# Reading a nanobody interface on a DUF3291 protein

The target is a DUF3291 domain-containing protein from the Bacteroidota/Chlorobiota group.

Target sequence: MILVLTSITLKSPLKFFSLSYKAMRIIQQMQDSSCIAFQKRGFWTTHYTMTLWRNIEDMKRFSGNGAHLAAIKSASLIATEVRTLTLEADELPKWREAGLLLKEKGKTLRYE

Starting nanobody, numbered sequentially along its chain: EVQLVESGGGVVQPGGSLRLSCAASGFTFSSYRMYWYRQAAGIERELIASILLFRSTKYVDSVKGRFTISRDNSENTMYLQMNSLRAEDTGLYYCARIVGYDPARGRLIYYWGQGTLVTVSS

Folding the sequences together gives this model.
Amino acid sequence: MILVLTSITLKSPLKFFSLSYKAMRIIQQMQDSSCIAFQKRGFWTTHYTMTLWRNIEDMKRFSGNGAHLAAIKSASLIATEVRTLTLEADELPKWREAGLLLKEKGKTLRYE
Amino acid sequence: EVQLVESGGGVVQPGGSLRLSCAASGFTFSSYRMYWYRQAAGIERELIASILLFRSTKYVDSVKGRFTISRDNSENTMYLQMNSLRAEDTGLYYCARIVGYDPARGRLIYYWGQGTLVTVSS
């Protein structure tokens, strides 16, 4: 199965309200998807998600459509950095392990 | 180790109600989509309901409006409330979690419980 780890670093703590609106729309989209597992965590300006998918095709179908696609296109308005890592896994990892994997192997997109 | 234990099955008359429970352990229950399947004699297991978040529920048409899936993440327990039961609902009921995907066969691989028997008869 496919595990996707994502972190977003917001330009300011107040951008959390924009992130929360986008996240609400994405959760609605996820209800109709084939997503197997989902967890999120965040504090101040840094927020993390992890998702589990049966295969890469299902993940790409979700990420390239609807509210999730709209959120990707507008990320530079609210964030300074987005990190992502896609890898094979059959379980959601613990948050400490997820953080280490993102630091070591994550791809970083910076805005500004 | 992942464990799923179903309970709450029994014998009930048509039109009656039962509530099934699935006690889960060995994984972060609140993060995973969970499933109810049933199996009648001589038939493959049939997906009947799924839940990811409390608001993210799906049902097959044959149980919509009669069955309600729910979860209590603090107790690591999923439920299936079955109302207006019919003879065709008789079968072995399983809770499940996806563990993998077999691309060669196009099939999901599941952790299964042992099942709980529901018999609807007069």

All structures and binding effects described here are predicted by computation, and none has been measured.

## The CDR1 and CDR3 contacts

Q: The first candidate carries Y32→A in the binder's CDR1 and K58→N in CDR2. How does it compare with the starting baseline?

A: Predicted affinity falls sharply. In the baseline, Y32 rests against target A37 and L92 and hydrogen-bonds to target E91 and the L92 backbone, while K58 only grazes the surface. The candidate cannot be placed reliably on the target. Losing the tyrosine's ring and hydroxyl is the likelier cause, though neither edit is tested alone.

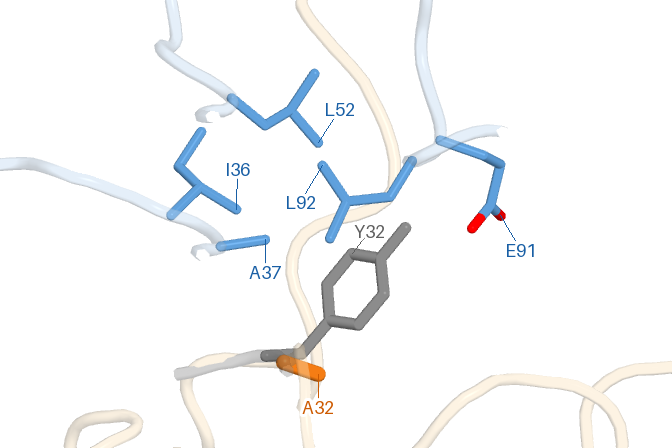
Y32→A, laid onto the baseline pose near target A37, E91 and L92, with the old side chain gray, the new one orange and target residues blue. In every panel, a dashed line is a polar contact in that particular model; the discussion ignores those that don't recur across predictions.

Q: What happens with two lysines in CDR1, S31→K and R33→K?

A: Computed binding goes down steeply. Binder S31 and R33 normally pair backbone to backbone with target strand residues F38 and I36, and R33 also hydrogen-bonds to the backbone of target C35. Lysine keeps arginine's charge but lacks its broad fan of hydrogen-bond donors. That may matter, but there is no dependable structure to check.

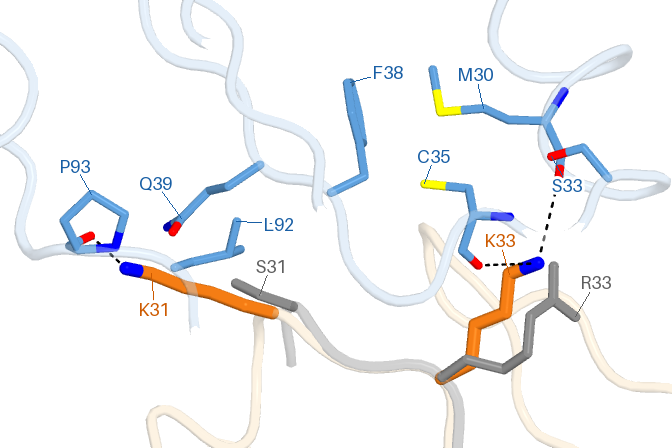
S31→K and R33→K, with target M30, S33, C35, F38 and Q39.

Q: How does CDR3 respond to Y101→K and L108→M?

A: The pair is computed to be strongly unfavorable. Baseline Y101 lies against target R54 and N55, and L108 also leans on R54. The new arrangement is uncertain, but a lysine beside that arginine could replace useful packing with charge repulsion.

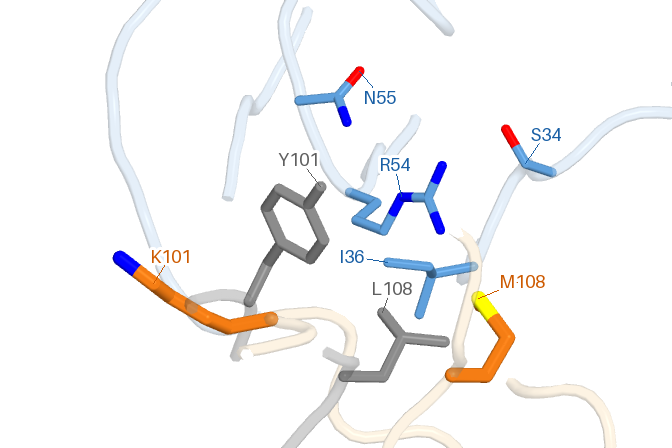
Y101→K and L108→M near target R54 and N55.

## The target helix and neighboring strand

Q: Suppose CDR2 takes S56→Y and CDR3 takes I98→V. Which way does the prediction move?

A: Predicted affinity rises, and this candidate becomes the baseline. Serine meets only Q31 on the target helix, whereas tyrosine also reaches I27. V98 keeps isoleucine's contact with target I36 and adds target M1. Either edit could help by covering more nonpolar surface.

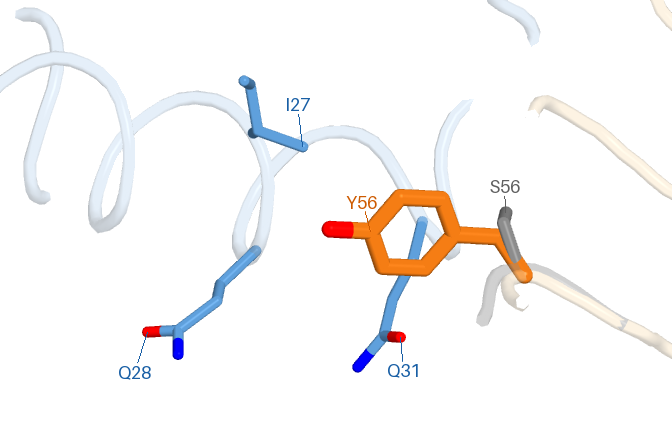
S56→Y beside target I27, Q28 and Q31.

Q: On this new baseline, what do R33→L and L53→I do?

A: The candidate scores far below the baseline. R33 hydrogen-bonds to the backbone of target S33 and C35, which a leucine side chain cannot do. Binder L53 touches target F38, and isoleucine's different branching might disturb that fit. With no trustworthy complex, the two effects cannot be separated.

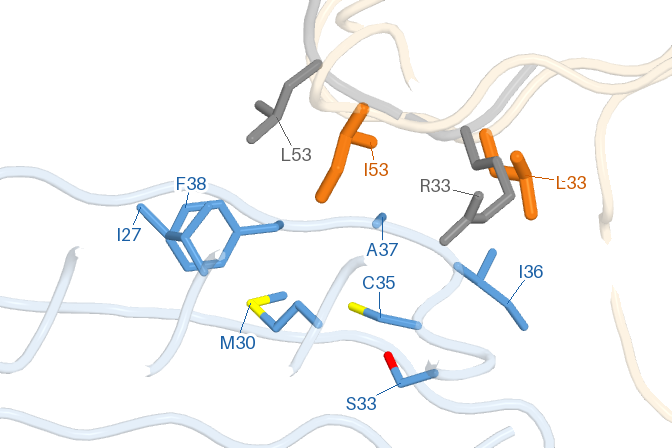
R33→L and L53→I among target M30, S33, C35, I36 and F38.

Q: What about two aromatics, R33→W in CDR1 and V99→Y in CDR3?

A: This is expected to be a much weaker binder. V99 only brushes target M1 and D90, so suspicion falls on position 33, where a rigid indole is unlikely to reproduce arginine's bonds to the target loop. The prediction settles on no clear binding mode.

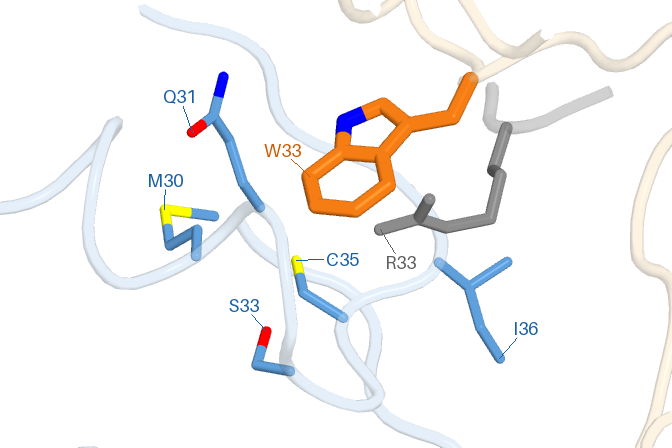
R33→W with target M30, Q31, S33, C35 and I36.

Q: How does R33→L fare when paired with S31→W?

A: Computed binding goes down, so the baseline stays. Both backbone pairings with the target strand survive, L33 rests on target I36, and W31 spreads over target Q39, M50, L92 and W95. Arginine's bonds to target S33 and C35 are gone, however, and the added packing apparently fails to make up for them.

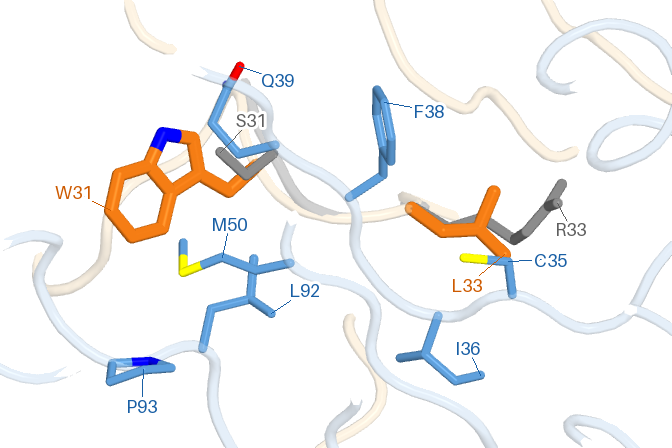
S31→W and R33→L near target I36, F38, Q39, M50 and L92.

## CDR2 along the helix

Q: The next candidate introduces charges, Y56→R in CDR2 and G106→D in CDR3. What follows?

A: It scores above the baseline, and both edits are carried forward. R56 gives up target I27, keeps Q31 and forms a salt bridge with target D32. D106 comes lightly against target R54 and N55, where glycine has no lasting contact. Binder L53 also gains target M30 and C35, and binder S31 gains target Q39. Complementary charges and closer packing may both contribute.

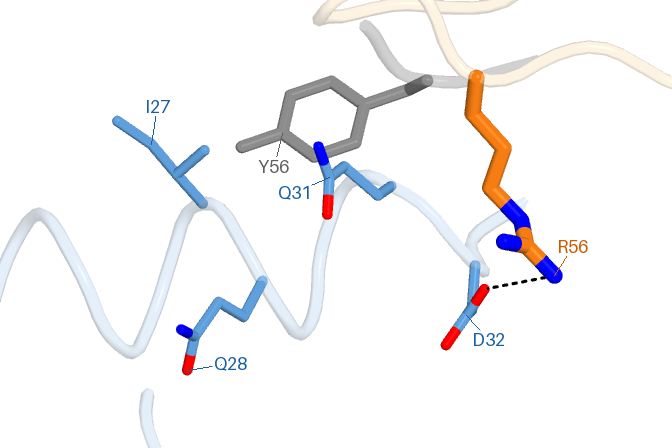
Y56→R alongside target I27, Q28, Q31 and D32.

Q: What is the combined effect of L53→F, R56→T and V98→E?

A: Predicted affinity falls a long way. In the baseline, L53 sits against target M30, C35 and A37, R56 pairs with target D32, and V98 covers target M1 and I36. The candidate yields no reliable placement. Putting a charged glutamate on that last nonpolar patch is a plausible cause.

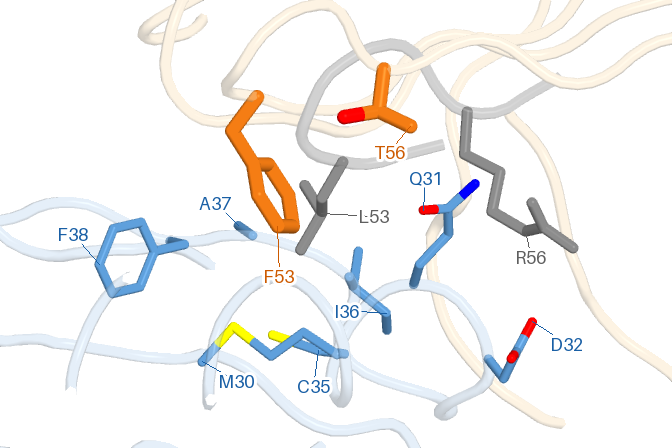
L53→F and R56→T with target M30, Q31, D32, C35 and A37.

Q: Where do R56→N and V99→Y leave the design?

A: Computed binding is essentially unchanged, and the baseline is kept. N56 still touches target Q31 but loses the salt bridge, while Y99 stays as peripheral as valine. Other contacts trade off: binder Y32 loses its bond to target E91, for example, as R33 gains one to the target Q31 backbone. The bridge to D32 therefore looks dispensable.

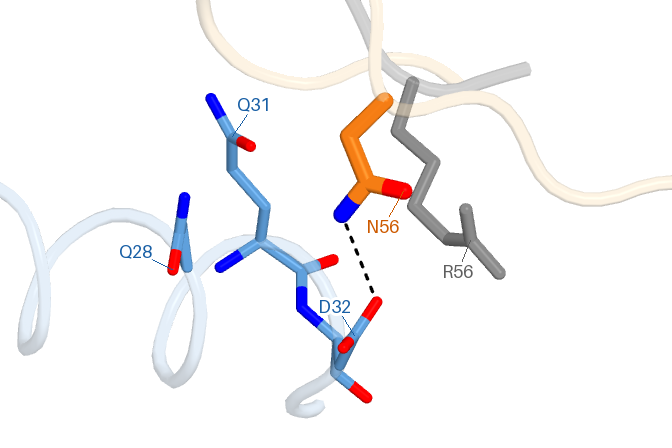
R56→N beside target Q28, Q31 and D32.

Q: And if L53→F comes with R56→S and V99→R?

A: The combination is computed to be favorable and becomes the baseline. F53 spans target I27, M30, Q31 and F38, taking over nonpolar contacts that neighboring binder F54 gives up. S56 makes no stable contact, and R99 remains at the rim. Binder R33 gains bonds to the backbone of target M30 and Q31, and binder L52 gains M30.

The phenyl ring plausibly suits this patch between helix and strand, although no candidate isolates it. Its presence here also points toward V98→E as the trouble in the earlier triple edit.

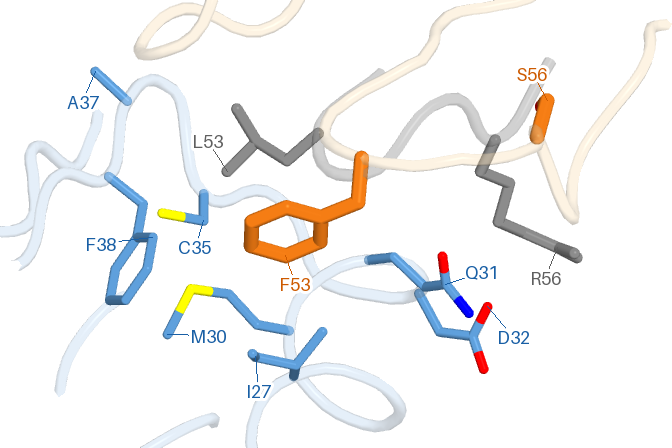
L53→F and R56→S near target I27, M30, Q31, D32 and F38.

Q: What comes of Y35→I in CDR1 together with L52→Y in CDR2?

A: The candidate is expected to be a weaker binder. Position 35 loses a faint contact with target I36. Y52 leaves target M30 and C35 for Q31 and a bond to the target S33 backbone, while binder R33 loses its bonds to target M30, Q31 and S33. The larger tyrosine may be crowding arginine out of its site.

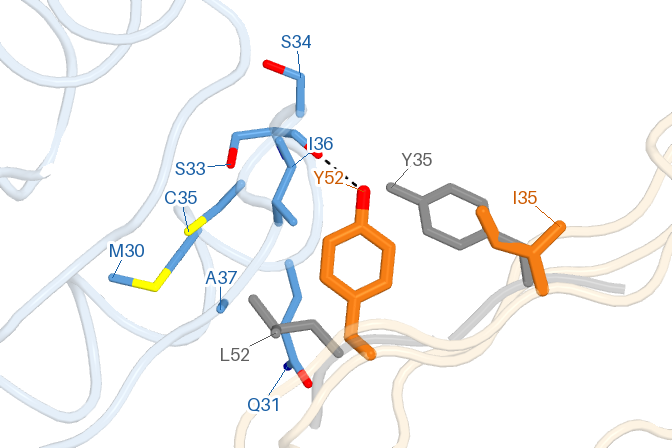
L52→Y and Y35→I around target M30, Q31, S33, C35 and I36.

Q: How do T28→H in CDR1 and F53→W and R55→T in CDR2 compare with the baseline?

A: Together they score below it. H28, like threonine, only skims target Q39, and T55 adds a backbone hydrogen bond with target Q31. W53 keeps target I27 and F38 but loses M30 and Q31, as does binder R33. Tryptophan may fit the helix less well than phenylalanine.

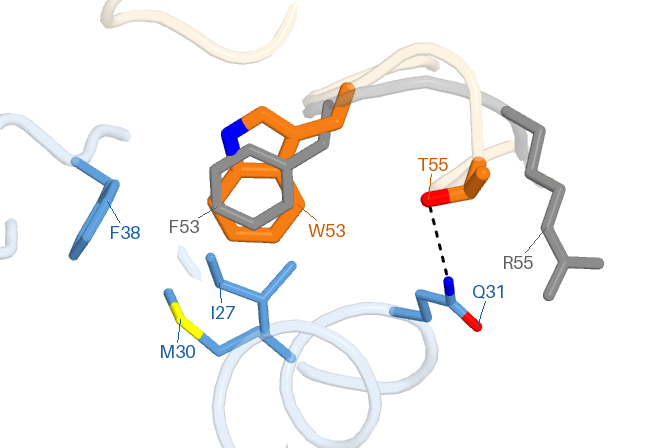
F53→W and R55→T with target I27, M30, Q31 and F38.

## Across the loops and out to the rim

Q: With an edit in each CDR, S31→G, F53→R and R97→K, what is the result?

A: Predicted affinity holds about level, and the edits are not kept. G31 preserves the backbone bond to target F38, which needs no side chain. R53 still lies against target Q31 and F38, while K97 loses the salt bridge to target E91. New contacts from binder L52 to target Q31 and Y101 to target N55 may compensate, but the contacts do not fully explain this tolerance.

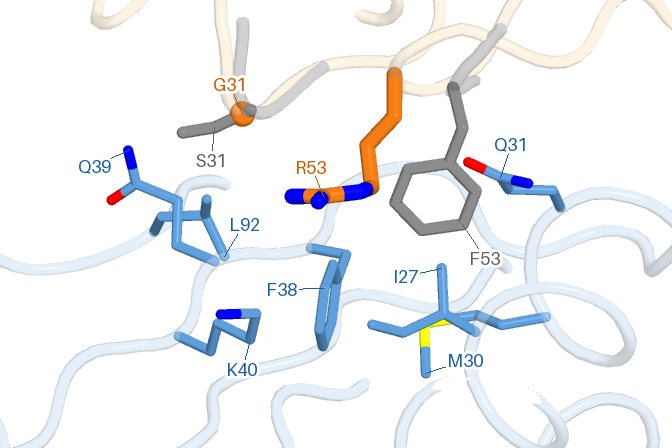
F53→R and S31→G near target I27, M30, Q31, F38 and Q39.

Q: What do R99→K and A104→Q do in CDR3?

A: The candidate scores about the same, so the baseline stands. Either basic residue at 99 makes only glancing contact with target M1 and D90, and neither residue at 104 engages the target consistently. These positions probably contribute little directly.

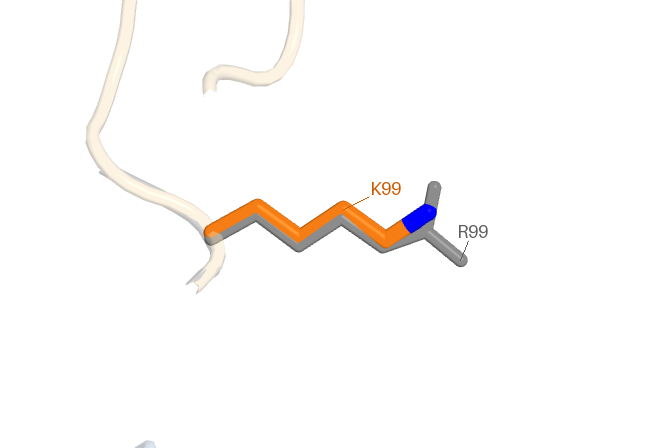
R99→K, with no target residue close enough to be drawn.

Q: How does the binder fare with S31→Y in CDR1 and L52→S in CDR2?

A: Computed binding goes down. Y31 keeps the bond to target F38 and trades a hydrogen bond with Q39 for packing against target Q39, M50 and L92. Binder F53 gains contacts too, but S52 lets go of target M30 and C35, binder Y32 loses its packing against L92, and R33 loses its bonds to target M30 and Q31. Those losses seem to outweigh the gains.

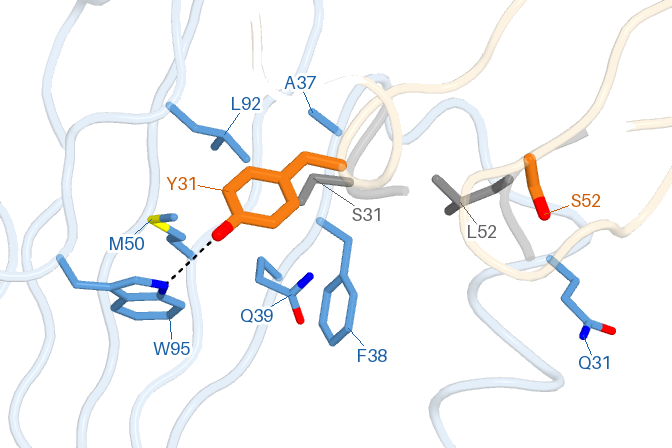
S31→Y and L52→S with target Q31, F38, Q39, M50 and L92.

## The whole interface

The best design overall is the baseline set by L53→F, R56→S and V99→R, and it is expected to be a much stronger binder than the start. Its net edits are L53→F, I98→V, V99→R and G106→D, since position 56 returns to serine.

Final sequence: EVQLVESGGGVVQPGGSLRLSCAASGFTFSSYRMYWYRQAAGIERELIASILFFRSTKYVDSVKGRFTISRDNSENTMYLQMNSLRAEDTGLYYCARVRGYDPARDRLIYYWGQGTLVTVSS

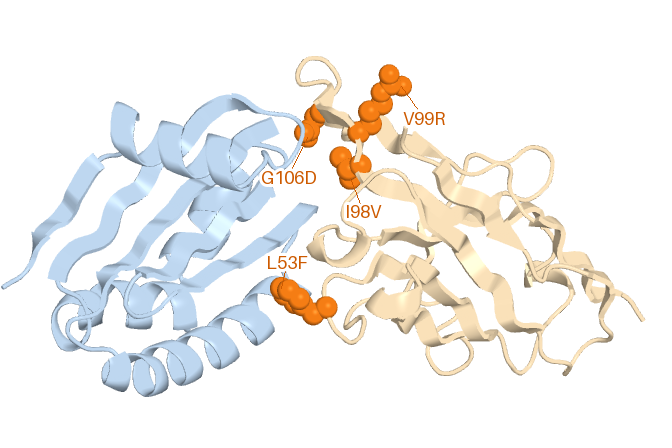
The final complex, with the target pale blue, the binder pale orange and side chains that differ from the start as orange spheres.

The predictions favor a CDR1 that pairs its backbone with target I36 and F38, with tyrosine at 32 against target A37, E91 and L92. They also favor arginine at 33, bonding to the target backbone where helix turns into loop. Every candidate replacing it scores lower, though always alongside another edit.

Around that anchor, they favor leucine at binder 52, phenylalanine at 53 and a small nonpolar side chain at 98. Binder Y101 and L108 flank target R54, with which D106 forms a salt bridge in the final model. Positions 56 and 99 accept varied chemistry.

The edits to treat warily are those found in candidates with lower predicted affinity: bulky residues at 31, tyrosine or serine at 52, tryptophan or isoleucine at 53, an acid facing target M1 and I36, and a positive charge beside target R54.